The target is a PpiC domain-containing protein from a Verrucomicrobiota bacterium, possibly one domain of it, with the sequence MRQINAKRFITISPHMVEEYYQNHVRDFLQPDRVKLRMIYLAPESSPDVEATAKEVLSQVESGSDFSQLARKYSDYNRAGGGLFQDNNGWVERDGLKSELAEAAFQLRPGQASGIISLSTAQGAKAFYILQVEEVKKATVTPLSSIRDAIESTLVAAESEKVQKEWIDRLKRDAYIEKFL

The starting binder is a 126-residue nanobody, with the sequence QVQLVESGGGSVQAGGSLRLSCAASGNTSGIFATGWFRQAPGKEREGVAALDWMDRDTYYADSVKGRFTVSLDNAKNTVYLQMNSLKPEDTALYYCAADNRLLDDGYLDEGRYDYWGQGTQVTVSA

The two are predicted to dock like this:
Amino acid sequence: MRQINAKRFITISPHMVEEYYQNHVRDFLQPDRVKLRMIYLAPESSPDVEATAKEVLSQVESGSDFSQLARKYSDYNRAGGGLFQDNNGWVERDGLKSELAEAAFQLRPGQASGIISLSTAQGAKAFYILQVEEVKKATVTPLSSIRDAIESTLVAAESEKVQKEWIDRLKRDAYIEKFL
Amino acid sequence: QVQLVESGGGSVQAGGSLRLSCAASGNTSGIFATGWFRQAPGKEREGVAALDWMDRDTYYADSVKGRFTVSLDNAKNTVYLQMNSLKPEDTALYYCAADNRLLDDGYLDEGRYDYWGQGTQVTVSA
Repeated sequence: MRQINAKRFITISPHMVEEYYQNHVRDFLQPDRVKLRMIYLAPESSPDVEATAKEVLSQVESGSDFSQLARKYSDYNRAGGGLFQDNNGWVERDGLKSELAEAAFQLRPGQASGIISLSTAQGAKAFYILQVEEVKKATVTPLSSIRDAIESTLVAAESEKVQKEWIDRLKRDAYIEKFL
Repeated sequence: QVQLVESGGGSVQAGGSLRLSCAASGNTSGIFATGWFRQAPGKEREGVAALDWMDRDTYYADSVKGRFTVSLDNAKNTVYLQMNSLKPEDTALYYCAADNRLLDDGYLDEGRYDYWGQGTQVTVSA
């Protein structure tokens, strides 16, 4: 019987999908995220920017609305009440400078930070006050929600493997015919 | 969403100057950095210059230090790249890019940036 080509039907079992998921769990991790508002006070925002930062913090601690304080004082997204950009304010830890991430990810929903002072490259001081509106804890995407995507990945990988085996066989058969 | 439009490219003789512009529109409150990148034919795209919008720090590749200057016009949401003492080696398609993350390094790395312009050609004749 000539070994021309035995086409295989690609079959991906539920066990193969589950094994893939377990072996690649890091790929399905959704990280911790916070919904963040920020009041940023640039070094030039007032004659005494540190005093301004203290005034803003005092009003935050007295229960004043953070977004309205941002609209009044912030050099960042004043019109949007300091809401952090993209994804409606949601940010991961690695989307922030280390000092800001450390402060933000310690806050409970509704809580504001103290004053965070960071030096610019020119040596001037800028000031940040943060508020976290919501927190989403890290989670692993459930297998049930991505089963079809995993199955498609496995089908694609098996298809590529089968195609390569078929091509290699054709090259071998073509070589033999040439020398016969 | 942020849209970036480059302009100011063209042809110039070696030793000449050009000024590129990167005008940002849309949700510009989400821009924390702008970078300029270039890609010569057959080469990988490389970072050239960058500016942090918050603290106004600037960053340059060694190959362009002293010749290129990046600046920001806050009122126009436009970043400029002033290119002086141009060399044939500066011939490339120049892109501006912007990021929406508040980071403190990686200014010349492609991976930092989420929004990209279509590019403007700079050609420097010997």

Both chains are numbered sequentially, without an antibody numbering scheme. The site comprises the target's strand residues Met38, Tyr40, Thr120 and Tyr128, its helical Glu99 and Leu100, and its loop residues Tyr76, Phe84 to Asp86, Asp94 to Lys97, Ala121 and Gln122. All structures and binding effects described here are computed, and none has been tested experimentally. Each candidate is compared with the best design so far, called the parent sequence.

The first candidate carries Leu102→Thr in CDR3. This leucine packs against the target's Met38, Leu96, Lys97 and Leu100, and forms backbone-to-backbone hydrogen bonds with Gly95 and Lys97. With threonine in place, the target is predicted to be engaged far worse than by the parent sequence. No reliable pose emerges, so the substitution is dropped. A shorter, polar side chain probably cannot fill this largely hydrophobic site.

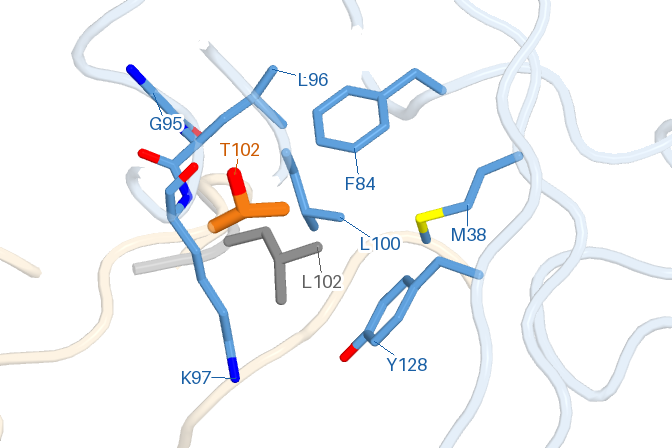
Leu102→Thr is laid onto the parent's pose, with the old side chain in gray, the new one in orange, and target residues including Met38, Leu96 and Leu100 in blue. In every panel, a dashed line is a polar contact in that particular model; the description keeps to bonds found in a majority of the models.

The next candidate combines Ser29→Leu and Gly30→Ser in CDR1. Ser29 makes a backbone hydrogen bond to the target's Tyr76, while Gly30 only grazes Gln85. This variant is expected to bind more strongly and becomes the parent sequence. Leu29 keeps the hydrogen bond and adds packing on the target's Asn77, and Ser30 rests against Gln85 and Asp86. Either addition could account for the gain.

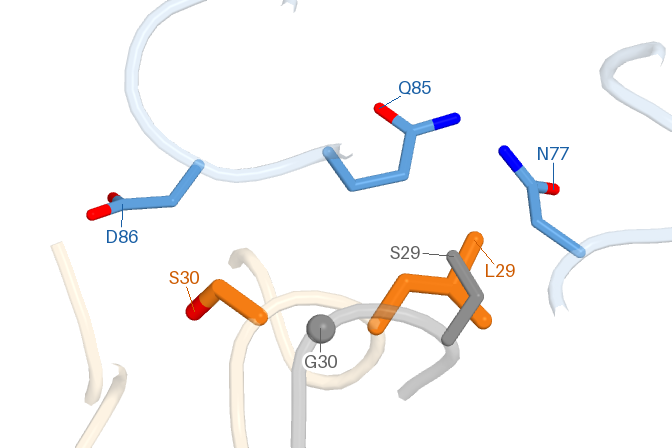
Ser29→Leu and Gly30→Ser are shown with the target's Asn77, Gln85 and Asp86.

Leu102→His and Asp104→Glu are then introduced together in CDR3. Leu102 now also touches the target's Phe84, while Asp104 packs on Lys97 and lies near the like-charged Glu99. Predicted binding is far weaker than that of the parent sequence, which is retained. The complex cannot be modeled with confidence. A polar ring may suit the leucine's site poorly, and glutamate preserves the charge repulsion, but their effects cannot be separated.

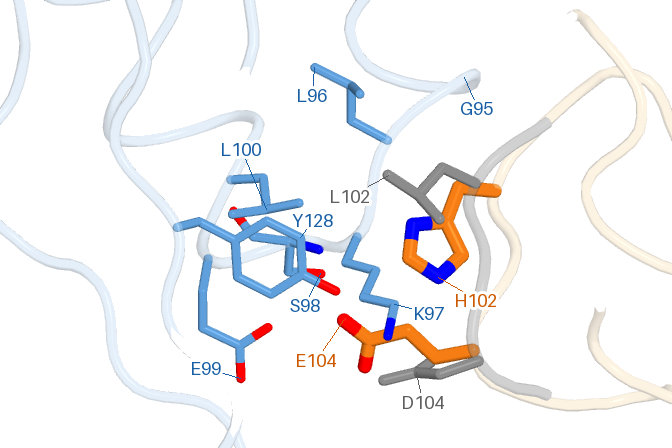
Leu102→His and Asp104→Glu are laid onto the parent's pose beside the target's Leu96, Lys97, Glu99 and Leu100.

Leu102→Val shortens the side chain that meets the target's Met38, Phe84 and Leu100 while keeping it aliphatic. For modeled binding, the substitution is severely harmful, and it is discarded. Again no dependable pose results. Hydrophobicity alone seems insufficient, perhaps because valine lacks the reach of leucine or branches too close to the backbone.

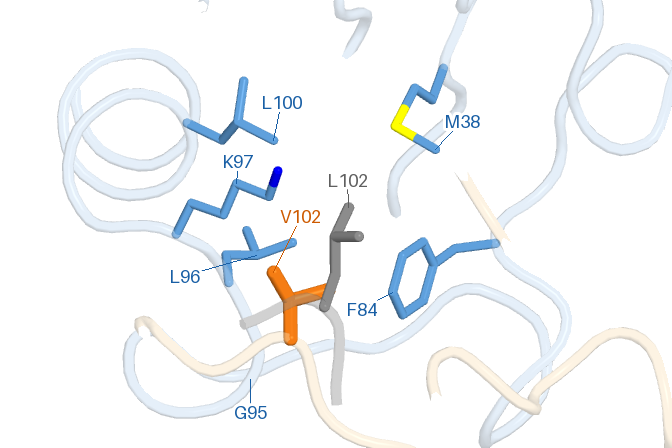
Leu102→Val is laid onto the parent's pose among the target's Met38, Phe84, Leu96 and Leu100.

Another candidate pairs Leu29→His in CDR1 with Asn100→Tyr in CDR3. Leu29 contacts the target's Tyr76 and Asn77, whereas Asn100 has only marginal contact with Asp86 in this parent. The modeled complex suggests that the pair loosens binding, so neither substitution is kept. His29 packs on and hydrogen-bonds to Asn77 but loses the backbone bond to Tyr76, and Tyr100 packs on Asp86. Elsewhere, the binder's Phe32 gains contact with Met38, while Leu102 loses Leu96. These losses may outweigh the gains, though neither substitution can be singled out.

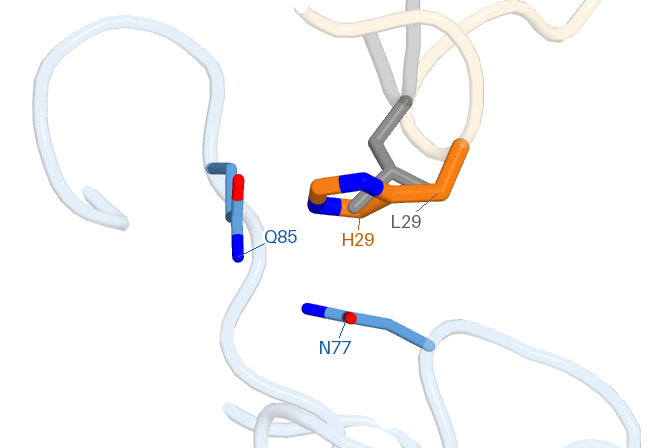
Leu29→His is shown with the target's Asn77 and Gln85.

In CDR2, Met54→Leu alters a residue lying against the target's Tyr40 and Tyr76. With leucine here, the target is predicted to be engaged better, and the candidate becomes the parent sequence. Leu54 retains both aromatic contacts and makes a backbone hydrogen bond to Tyr40, although the binder's Leu102 loses contact with Phe84. The more compact, less flexible side chain may settle more readily against the two rings.

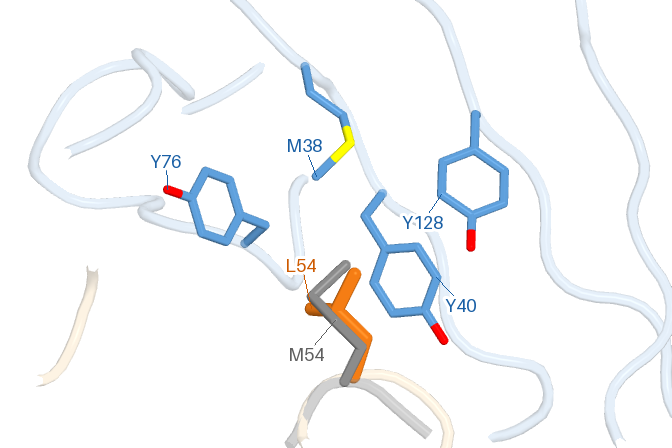
Met54→Leu is shown with the target's Met38, Tyr40, Tyr76 and Tyr128.

Ser30→Val replaces the small CDR1 residue that packs on the target's Gln85 and Asp86. The variant is expected to show much weaker binding than the parent sequence and is set aside. Valine keeps both contacts, and the binder's Leu103 gains a backbone hydrogen bond to Lys97. However, the binder's Asn27 loses its hydrogen bond to the Gln85 backbone, and Asn100 no longer packs on Asp86. Extra bulk at this polar patch may displace these neighbors.

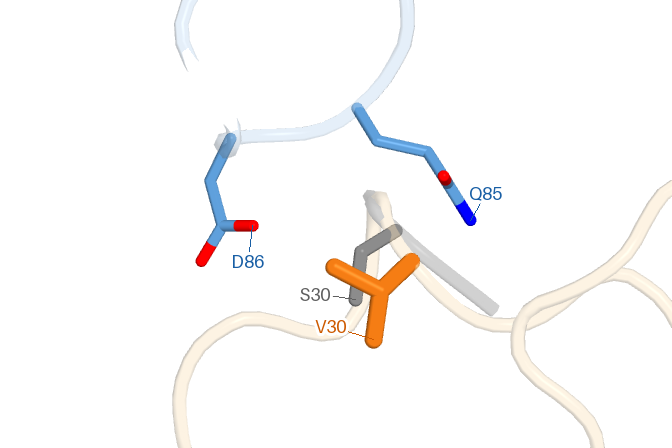
Ser30→Val is shown with the target's Gln85 and Asp86.

Ser30→Thr preserves the hydroxyl beside Gln85 and Asp86 and adds a methyl group. Its computed binding is weaker than that of the parent sequence, so serine stays. Thr30 packs on Gln85 and makes a backbone hydrogen bond to it, but leaves Asp86. The binder's Asn27, Leu29 and Phe32 gain packing contacts, yet the same Asn27 bond and Asn100 contact disappear, as does the packing of Leu103 on Gly95. A hydroxyl apparently cannot offset the added size.

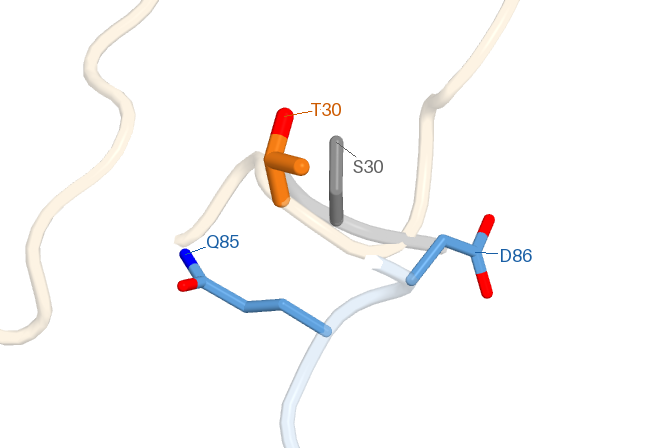
Ser30→Thr is shown beside the target's Gln85 and Asp86.

Phe32→His changes the CDR1 ring that packs against the target's Tyr76 and Phe84. The substitution is predicted to be highly detrimental to binding and is not carried forward. The model yields no trustworthy pose. Histidine is smaller and more polar than phenylalanine, and is probably a poor partner for this aromatic surface.

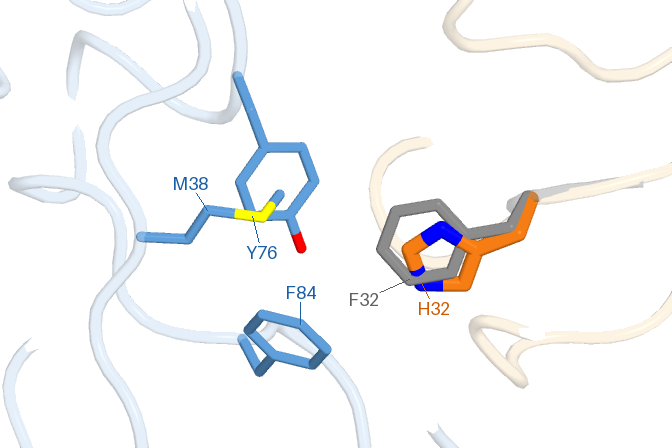
Phe32→His is laid onto the parent's pose near the target's Met38, Tyr76 and Phe84.

Leu102→Ile places an isomer at the CDR3 position that contacts the target's Met38, Leu96, Lys97 and Leu100. Modeling suggests that this greatly loosens binding, and leucine is retained. The candidate finds no convincing pose. Since volume and hydrophobicity are essentially unchanged, shape is the likely cause. Branching at the β-carbon, shared with valine and threonine, may spoil the fit or disturb the backbone bonds to Gly95 and Lys97.

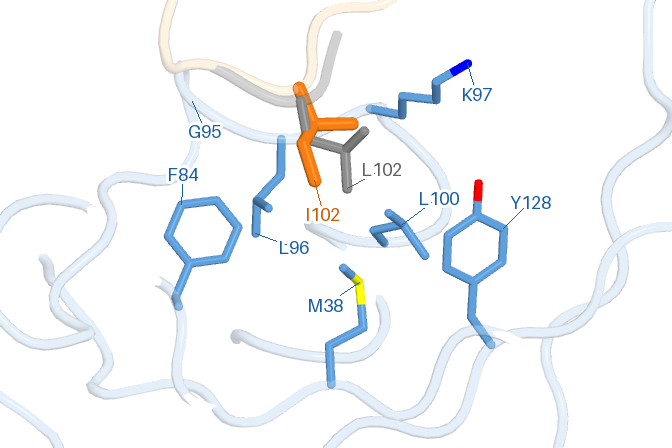
Leu102→Ile is shown among the target's Met38, Phe84, Leu96 and Leu100.

Asp57→Gln in CDR2 is next combined with Leu102→Val. Asp57 packs on the target's Thr120 and Ala121 and hydrogen-bonds to the Ala121 backbone, while Leu102 occupies its site by Met38 and Leu100. With both substitutions in place, predicted engagement is far worse, and the parent sequence stands. No pose is well supported. Valine alone had this effect in an earlier parent, so the result says little about glutamine at position 57.

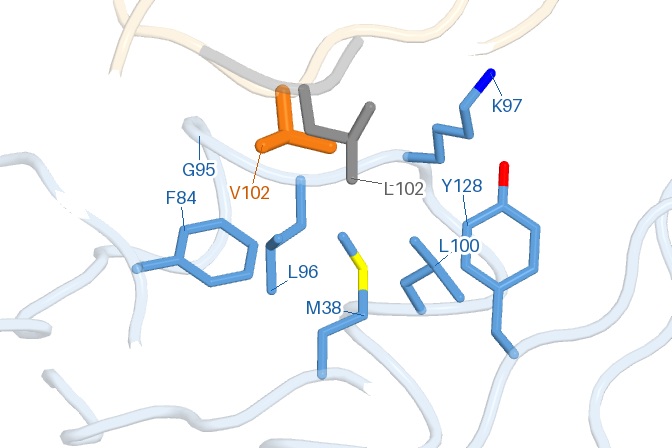
Leu102→Val is laid onto the parent's pose beside the target's Met38, Leu96, Lys97 and Leu100.

Ser30→Ile puts a larger aliphatic group where serine meets the target's Gln85 and Asp86. This variant is expected to bind more weakly than the parent sequence and is not adopted. Isoleucine touches both residues, but the binder again loses the bond from Asn27 to Gln85 and the packing of Asn100 on Asp86. Crowding remains plausible, although the contacts do not explain why the smaller valine fares worse.

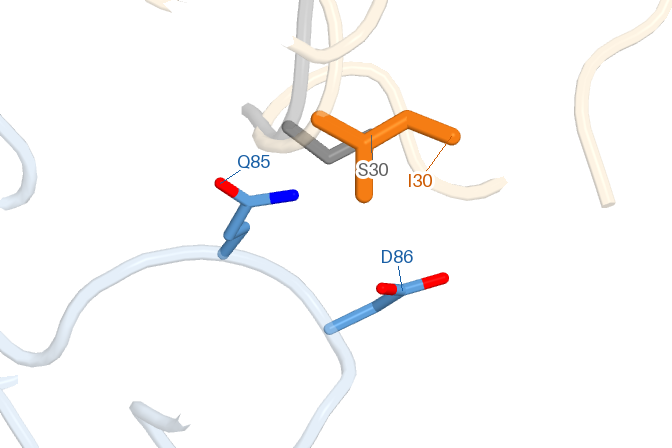
Ser30→Ile is shown against the target's Gln85 and Asp86.

Ser30→Asn presents an amide to the same two target residues. Here the modeled binding is weaker than that of the parent sequence, which remains unchanged. Asn30 packs on Gln85 and hydrogen-bonds to both the backbone and side chain of Asp86. The binder's Asn27 also bonds to and packs on Asp86, and Leu29 gains contact with Asn77. Even so, the Asn27 bond to Gln85 and the Asn100 contact are lost, as with every larger replacement for serine. Preserving that arrangement seems to matter more than adding hydrogen bonds.

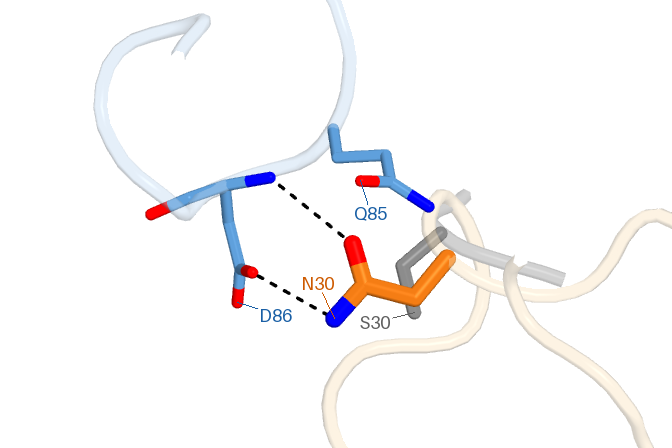
Ser30→Asn is shown next to the target's Gln85 and Asp86.

Leu29→Gly removes a CDR1 side chain that, in the current parent, packs on the target's Gln85. For predicted binding, the substitution is beneficial, and the candidate becomes the parent sequence. Gly29 makes a backbone hydrogen bond to Gln85. In CDR3, Asn100 gains a hydrogen bond to Asp86, Leu102 regains Phe84, and Leu103 makes a backbone bond to Lys97, while Asp55 in CDR2 loses contact with Thr120. The conformational freedom of glycine may let both CDR1 and CDR3 seat more closely.

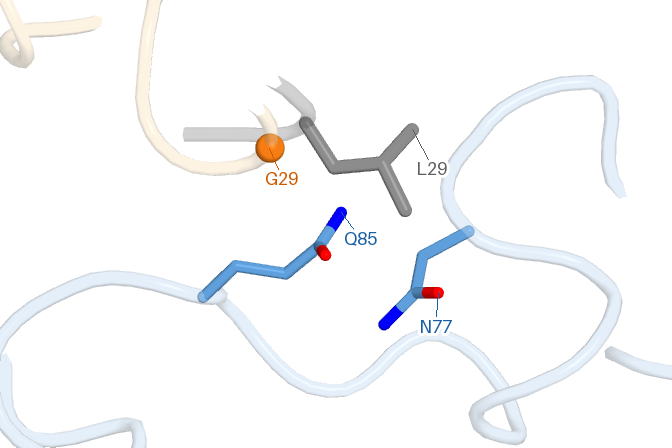
Leu29→Gly is shown with the target's Asn77 and Gln85.

Leu103→Tyr alters the CDR3 residue that packs on the target's Gly95 and Leu96 and makes the backbone bond to Lys97. The computed result suggests a drastic loosening of binding, so leucine is kept. No credible pose is obtained. The bulky, rigid ring may be unable to lie so close to the target's loop.

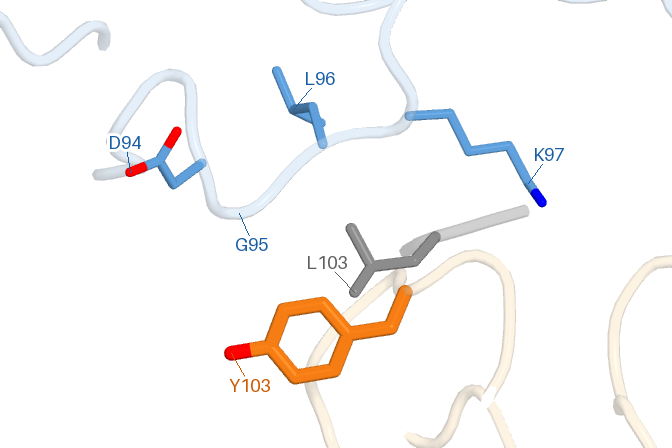
Leu103→Tyr is shown with the target's Asp94, Gly95, Leu96 and Lys97.

The best design overall differs from the starting binder by Ser29→Gly, Gly30→Ser and Met54→Leu. It has a confidently modeled interface and is predicted to bind far better than the starting binder. Its sequence is QVQLVESGGGSVQAGGSLRLSCAASGNTGSIFATGWFRQAPGKEREGVAALDWLDRDTYYADSVKGRFTVSLDNAKNTVYLQMNSLKPEDTALYYCAADNRLLDDGYLDEGRYDYWGQGTQVTVSA

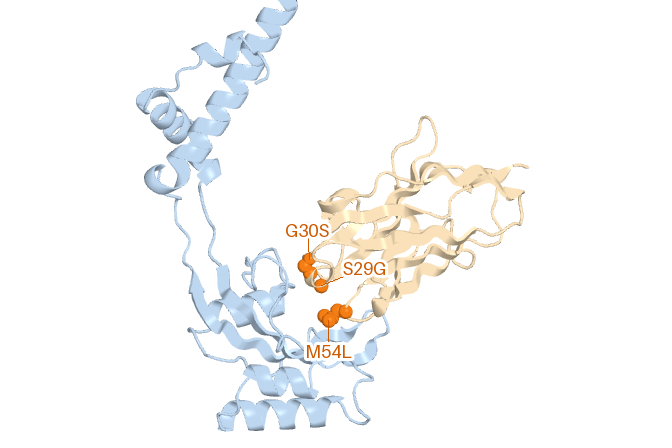
The final complex is shown with the target in pale blue, the binder in pale orange, and side chains that differ from the start as orange spheres.

Against this target, the predictions favor an interface carried by the binder's Leu102, Leu103 and Phe32. Position 102 calls for the shape of leucine against the target's Met38, Phe84 and Leu100, with backbone bonds to Gly95 and Lys97. Position 103 prefers leucine beside Gly95 and Leu96, position 32 a nonpolar ring against Tyr76 and Phe84, and position 54 leucine over methionine against Tyr40 and Tyr76. Near the target's Gln85 and Asp86, the models favor small residues, glycine at 29 and serine at 30, which appear to leave room for the binder's Asn27 and Asn100 to form hydrogen bonds. Asp57 and Asp104 also contact the target, but neither is varied alone, so their preferences remain open. The predictions argue against β-branched or polar residues at 102, histidine at 32, tyrosine at 103, and side chains larger than serine at 30, even those that add contacts.